# Reviewing a minibinder for a DUF357 protein

A tyrosine stood out at this site, its ring set among the glycines and alanines of a target helix. The target was a DUF357 domain-containing protein from a Thermoplasmata archaeon, and the binder was a 92-residue helical minibinder. All structures and binding outcomes here were computed, and none was measured.

Target sequence: MELEKRVQKDIELFTKNCGEVEEGIVKSMARKYYEDALYYMEKKDYVTAFGCIAYAHGLIDAIRLQSGEKVAD

Starting binder: SKKYEELYSELKSSIIENYKNGDDQAIIDKVAEVTEEIKKLIEEDDDDDDDEAVKIADRMERFFKKDAKVNPFLAAIGFLRFFRAYFLGDDQ

Predicted starting complex, target first:
């Protein structure tokens, strides 16, 4: 799968995934990385965009792990 | 590949265990170790896509080092997701 398409899929998934966790500073950090991903997609820097969105998902996963929820693989 | 899957599982277990023990430095050290192993695996996989994989590994390392200053556990989970997403085919 082309890196651009992988990034776009994760960006779309983030909006669904993000809504399931409580607001807080870690969620705000994740949202900032999501916004950075959109910016770098526009710049066609797909490596940086991919890193931003993957990391944003990781921060959401960390919120769930700290609350005792199962972390998605 | 199977080597990436094994490395991923090892890292995930280490992050969780060291978080339970409150050992932030062990988390940081393990991520650094895994970063170097990923780079070695990229070199062993003599493929035309090496430049992209090298750039990805570099980004994973840079993002982790930045955010580990704030919260090593959160940074490590971000690194783990980044690793899974690229090297293991997260959408499978």
């Amino acid at each position: 799968m082309e890196l651009e398409k992988r990034v776009q899929k994760d960006i779309e998934l983030f909006t669904k995934n993000c809504g399931e966790v409580e607001e807080g500073i870690v969620k705000s950090m994740a949202r900032k990385y999501y916004e950075d991903a959109l910016y770098y997609m526009e710049k066609k820097d797909y490596v940086t965009a991919f890193g931003c969105i993957a990391y944003a998902h990781g921060l959401i996963d960390a919120i769930r792990l700290q609350s005792g929820e199962k972390v998605a693989d | 590949s199977k080597k990436y899957e094994e490395l991923y599982s090892e890292l995930k277990s280490s992050i969780i265990e060291n978080y339970k023990n409150g050992d932030d430095q062990a988390i940081i050290d393990k991520v650094a170790e895994v970063t170097e192993e990923i780079k070695k695996l990229i070199e062993e996989d003599d493929d035309d896509d090496d430049d992209e994989a090298v750039k990805i590994a570099d980004r994973m390392e840079r993002f982790f080092k930045k955010d580990a200053k704030v919260n090593p556990f959160l940074a490590a989970i971000g690194f783990l997701r980044f690793f899974r997403a690229y090297f293991l085919g997260d959408d499978q």

The starting binder met the target mainly through its third and fourth helices. Every mutation below was made in the binder, on the best design so far.

## 1. Position 19

This design had serine in place of Tyr19, a first-helix residue that grazed the target's Gln66. Its predicted affinity came out even with that of the starting binder. Serine made no lasting contact, so the ring had probably contributed little here. The mutation was not kept.

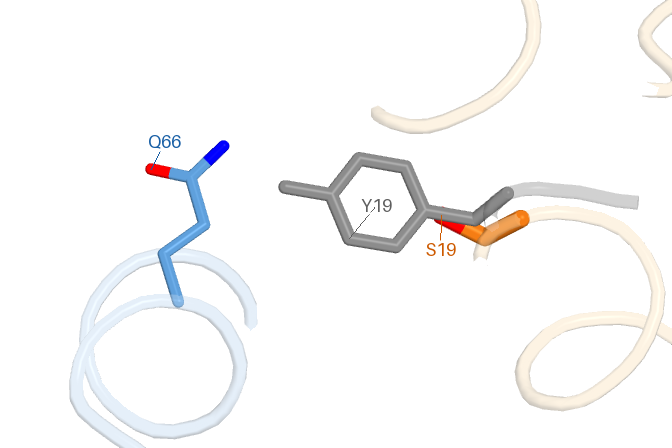
Serine in place of Tyr19 near the target's Gln66, with the old side chain gray, the new one orange and target residues blue. Only one of the repeated predictions is pictured each time, with dashes for its possible hydrogen bonds; the description keeps to bonds found in a majority of the models.

## 2. Positions 78 and 86

The fourth helix received tyrosine in place of Gly78 and asparagine in place of Tyr86. Gly78 had brushed the target's Ala54, Tyr55 and Gly58, while Tyr86 lay against Leu3 and Phe50 and hydrogen-bonded to Arg6 through its backbone.

Set against the starting binder, the design was predicted to be inferior, and it was dropped. It could not be placed reliably on the target. Crowding at 78 or the loss of the ring at 86 could have been responsible.

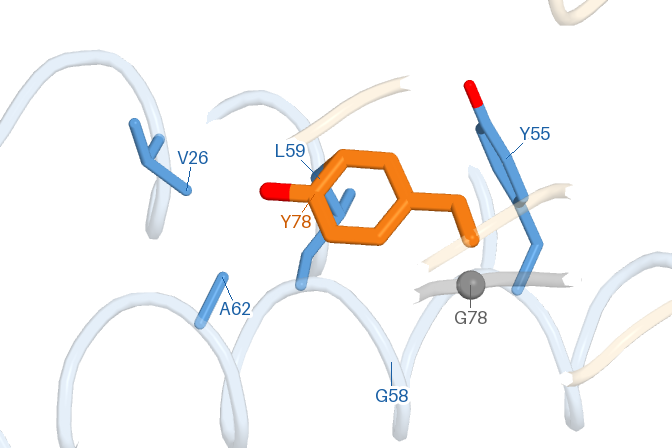
Tyrosine in place of Gly78, with the target's Tyr55, Gly58 and Leu59.

## 3. Position 84

Alanine was put in place of Arg84, a fourth-helix residue hydrogen-bonded to the backbone of the target's Ala72. The mutation was predicted to be neutral for binding and was not kept. The bond may have been dispensable, although an uncertain pose weakened that inference.

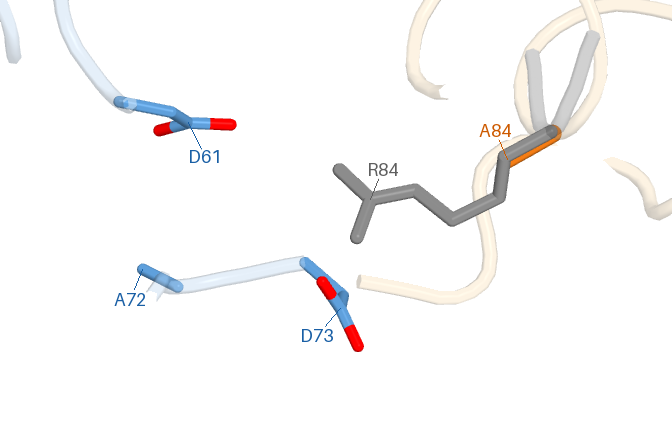
Alanine in place of Arg84, with the target's Asp61, Ala72 and Asp73.

## 4. Position 85

Glutamate went in place of Ala85, which touched the target's Phe50 and made a backbone hydrogen bond to Arg6. In the model, this neither helped nor hurt binding. Glutamate preserved those contacts and reached the target's Ala54, but its charge sat near Asp10, so added packing and repulsion may have cancelled. Alanine stayed.

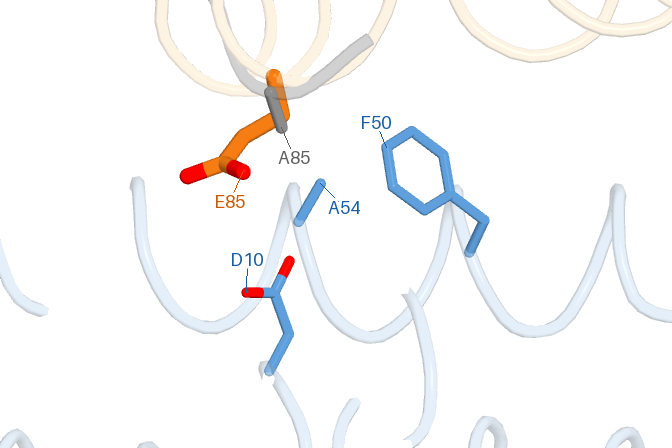
Glutamate in place of Ala85, with the target's Asp10, Phe50 and Ala54.

## 5. Positions 56 and 63

The third helix received methionine in place of Ile56 and glutamine in place of Phe63. Ile56 had rested on the target's Val47 and Phe50, and Phe63 on Gly51, Cys52 and Tyr55. The predicted affinity came out ahead, making this the best design so far.

Met56 contacted the target's Val47, Thr48 and Gly51, and Gln63 lay against Tyr33. The binder's Met60 now covered the target's Gly51 and Tyr55, and its Glu52 reached Val47, though Arg59 lost a hydrogen bond to the target's Thr48. Flexible side chains may have let the helix settle better, but neither mutation was tested alone.

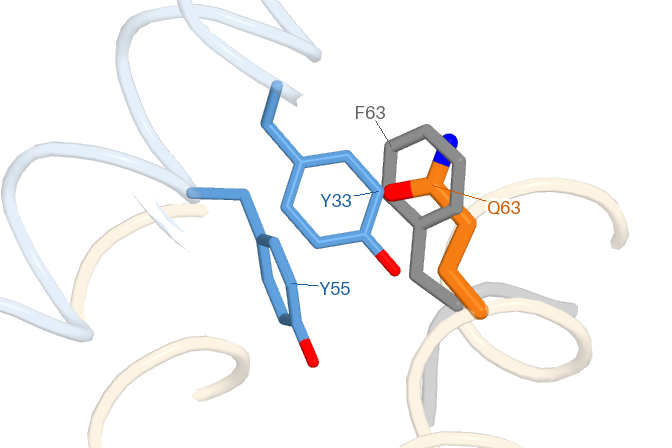
Glutamine in place of Phe63 near the target's Tyr33 and Tyr55, with the old binder laid onto the new pose.

## 6. Positions 59 and 92

This design had asparagine in place of Arg59 and valine in place of the terminal Gln92. Arg59 had lightly touched the target's Asp36, Tyr40, Thr48 and Cys52, and Gln92 had skimmed Arg6.

Modelled binding was inferior to that of the best design so far, and both mutations were discarded. No dependable pose emerged. Asparagine may have lacked arginine's reach and its attraction to the target's Asp36, though the valine could also have mattered.

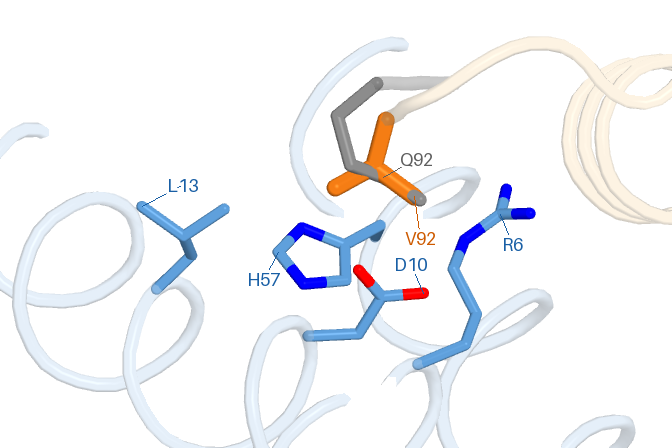
Valine in place of Gln92, with the target's Arg6, Asp10, Leu13 and His57.

## 7. Positions 75 and 84

Glutamate was put in place of Ala75 and glutamine in place of Arg84, both in the fourth helix. Ala75 had sat just within reach of the target's Tyr55 and Leu59, and Arg84 had hydrogen-bonded to the backbone of Asp73.

The pair was predicted to be strongly unfavorable for binding and was dropped. The pose was unresolved. Since position 84 had earlier tolerated alanine, a charge pushed against nonpolar surface at 75 was the likelier cause, though an unproven one.

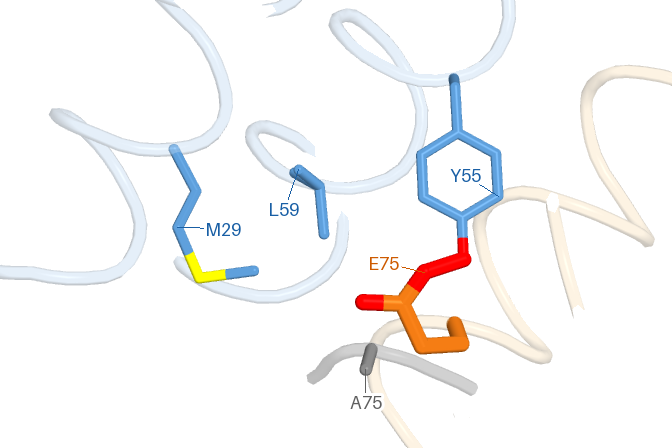
Glutamate in place of Ala75, with the target's Met29, Tyr55 and Leu59.

## 8. Positions 74 and 91

This design had valine in place of Leu74 and proline in place of Asp91. Leu74, in the fourth helix, had contacted the target's Val26, Ala62 and Gln66, while Asp91, in the tail, had no stable partner. The mutations greatly helped predicted binding, and both were carried forward.

Val74 retained the target's Val26 and Ala62, and Pro91 grazed Arg6. The binder's Ile77 regained contact with the target's Gly58, while Phe82 came away from the target's Tyr55. A shorter side chain may have seated the helix more closely, and proline may have stiffened the tail. Their contributions could not be separated.

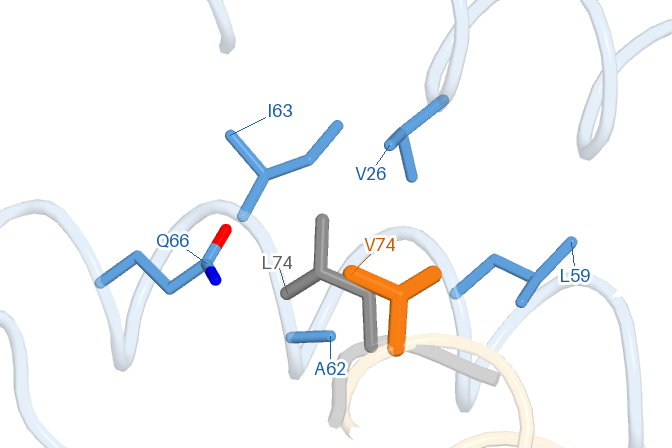
Valine in place of Leu74, with the target's Val26, Leu59, Ala62 and Gln66.

## 9. Position 60

Tyrosine went in place of Met60, the third-helix residue covering the target's Gly51 and Tyr55. Its predicted affinity came out behind the best design so far, so methionine stayed.

Tyr60 kept those contacts and hydrogen-bonded to the backbone of the target's Gly51 and Cys52. However, the binder's Glu52 and Met56 lost the target's Val47 and Thr48, respectively. The rigid ring may have gained its bonds at the expense of neighboring packing.

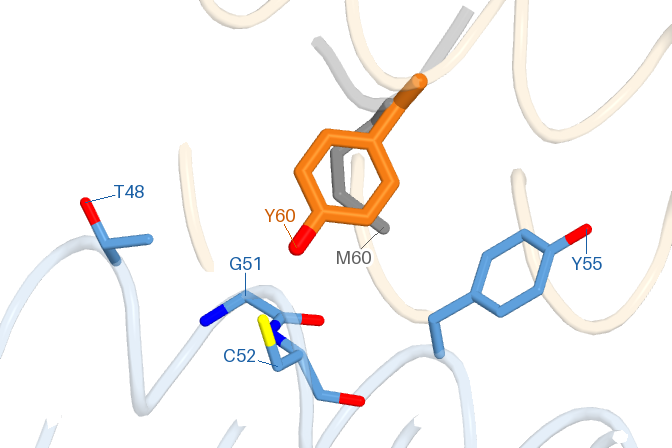
Tyrosine in place of Met60, with the target's Thr48, Gly51, Cys52 and Tyr55.

## 10. Position 81

Leucine was put in place of Arg81, which stretched from the fourth helix across the target's Ala54, His57 and Gly58 and formed a salt bridge with Asp61. Computed binding was far inferior, and the mutation was rejected. The design had no trustworthy pose. Leucine could supply nonpolar surface but neither arginine's length nor its charge, which probably explained the loss.

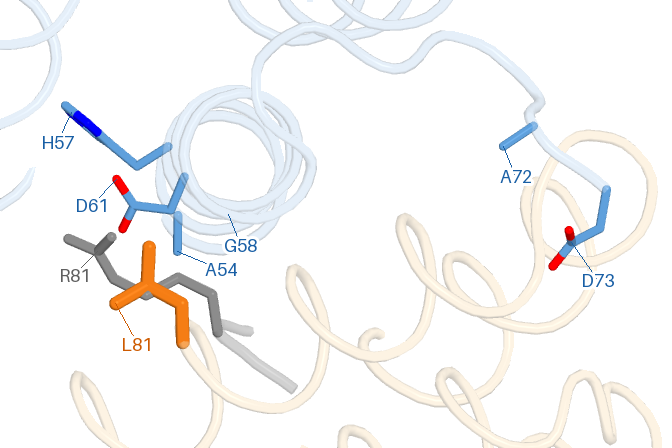
Leucine in place of Arg81, with the target's Ala54, His57, Gly58 and Asp61.

## 11. Position 77

This design had alanine in place of Ile77, a fourth-helix residue resting on the target's Gly58, Ala62 and Leu65. The mutation was predicted to be highly unfavorable and was not kept.

Ala77 reached only the target's Ala62, and the binder also lost contacts with Ile25, Tyr40 and Thr48. Small target residues formed a shallow hollow here, which a methyl group was probably too short to fill.

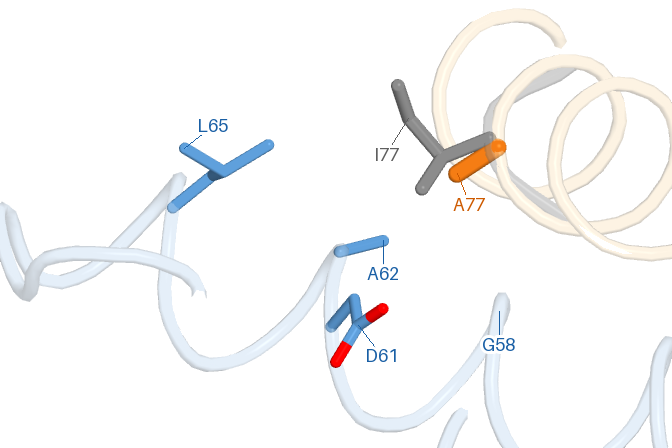
Alanine in place of Ile77, with the target's Gly58, Asp61, Ala62 and Leu65.

## 12. Position 79

Tyrosine went in place of Phe79, a fourth-helix residue only marginally in contact with the target's Tyr55. The added hydroxyl greatly helped modelled binding, and this became the best design so far.

Tyr79 itself still only brushed that ring. Elsewhere, the binder's Tyr19, Arg59 and Gln63 gained contacts with the target's Gln66, Cys52 and Tyr55, respectively, while Met60 lost the target's Tyr55 and Arg81 lost its His57. The effect may have been indirect, since the contacts did not explain its size.

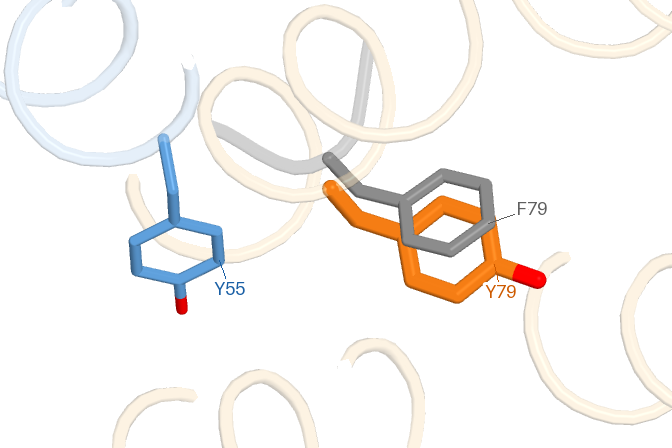
Tyrosine in place of Phe79, with the target's Tyr55.

## 13. Positions 78 and 82

The fourth helix received alanine in place of Gly78 and valine in place of Phe82. Gly78 had skimmed the target's Tyr55, Gly58 and Leu59, and Phe82 had lain against Gly51 and Tyr55. Predicted affinity came out even, and neither mutation was kept.

Ala78 pressed more fully against the same neighbors, and Val82 contacted the target's Ala54 and Tyr55. Gains elsewhere may have been offset by lost contacts with the target's Tyr40, Thr48 and Gln66.

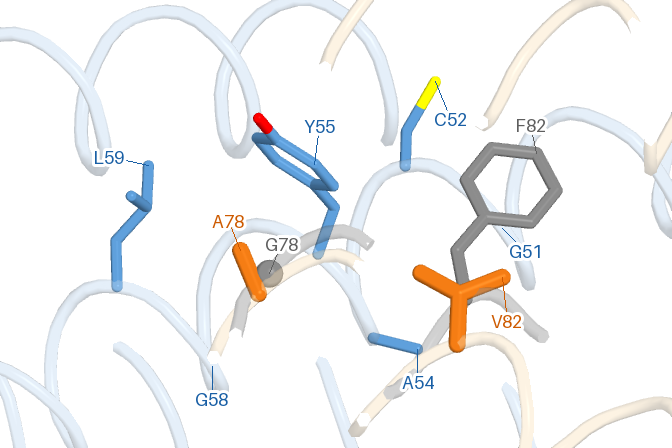
Alanine in place of Gly78 and valine in place of Phe82, with the target's Gly51, Ala54, Tyr55, Gly58 and Leu59.

## 14. Positions 67 and 82

This design had arginine in place of Asp67 and leucine in place of Phe82. Asp67, in the third helix, had touched the target's Met29 and hydrogen-bonded to Tyr33 and Tyr55, while Phe82 contacted Gly51 and Tyr55. Predicted binding was far inferior, and the pair was dropped.

Arg67 touched the tyrosines without hydrogen-bonding to them, and the binder shifted, losing contacts with the target's Val47 and Thr48. Leu82 kept the phenylalanine's partners. Losing a carboxylate suited to the tyrosine hydroxyls therefore seemed the likelier cause, although it was not tested alone.

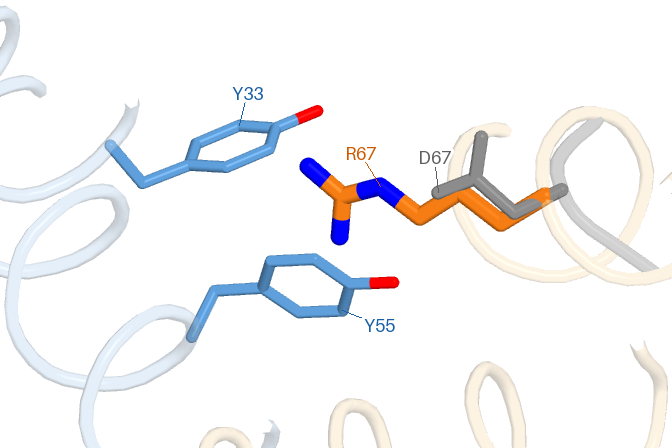
Arginine in place of Asp67 near the target's Tyr33 and Tyr55, with the old binder laid onto the new pose.

## 15. Positions 59 and 85

Histidine was put in place of Arg59 and valine in place of Ala85. Arg59 had hydrogen-bonded to the target's Tyr40 and lain along Thr48 and Cys52, and Ala85 had touched Phe50. The combination was predicted to be very unfavorable and was discarded.

His59 held no lasting contact, whereas Val85 kept the target's Phe50 and added Ala54. As in design 6, shortening residue 59 was a plausible cause, but a second mutation again prevented a firm assignment.

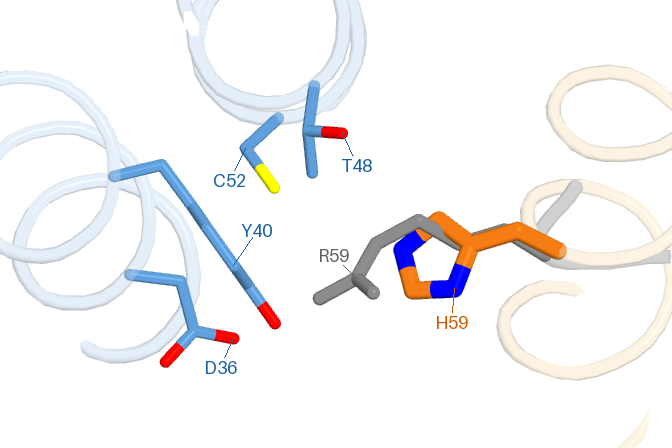
Histidine in place of Arg59, with the target's Asp36, Tyr40, Thr48 and Cys52.

## 16. Position 78

Alanine alone went in place of Gly78, which lightly touched the target's Tyr55, Gly58 and Leu59. It neither helped nor hurt predicted binding, so glycine stayed. The methyl group nestled against those residues, and the binder's Ile77 reached the target's Leu65. There was apparently room for it, but little to gain.

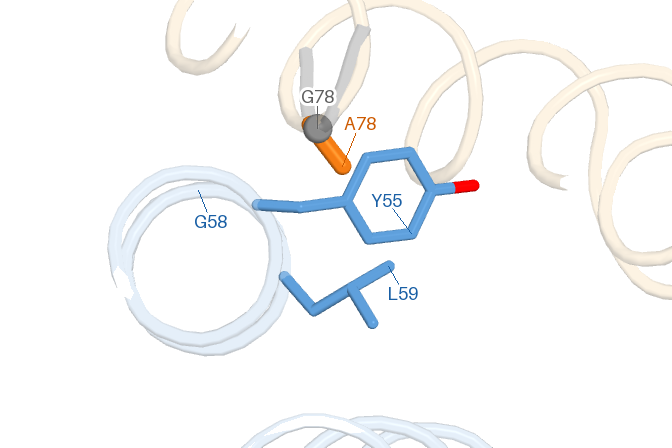
Alanine in place of Gly78, with the target's Tyr55, Gly58 and Leu59.

## The final design and what the target favored

Design 12 was the best overall, with a confidently modelled interface and far better predicted binding than the start. It carried methionine in place of Ile56, glutamine in place of Phe63, valine in place of Leu74, tyrosine in place of Phe79 and proline in place of Asp91.

Final binder: SKKYEELYSELKSSIIENYKNGDDQAIIDKVAEVTEEIKKLIEEDDDDDDDEAVKMADRMERQFKKDAKVNPFVAAIGYLRFFRAYFLGDPQ

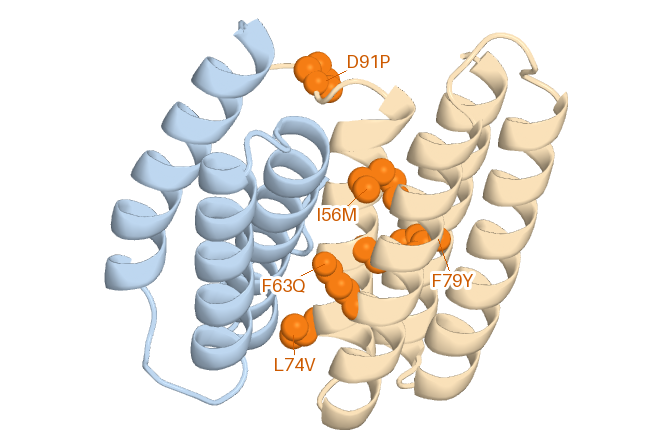
The whole final complex, with the target pale blue, the binder pale orange and side chains that differ from the start as orange spheres.

The predictions most clearly favored a substantial nonpolar side chain at binder position 77, over the target's Gly58 and Ala62, and arginine at 81, paired with the target's Asp61. They also preferred tyrosine to phenylalanine at 79, and methionine to tyrosine at 60.

Paired mutations gave less certain support for Asp67 between the target's Tyr33 and Tyr55, and for the long Arg59 reaching the target's Tyr40. The binder's Met56 and Gln63 were favored together, as were Val74 and Pro91. Binder positions 19, 84 and 85 each tolerated a substitution, and 78 accepted glycine or alanine.

The predictions argued against trimming the binder's Ile77 or replacing Arg81 with a shorter, uncharged residue. More tentatively, they discouraged a negative charge at 75, a large ring at 78, a shorter residue at 59 and charge reversal at 67.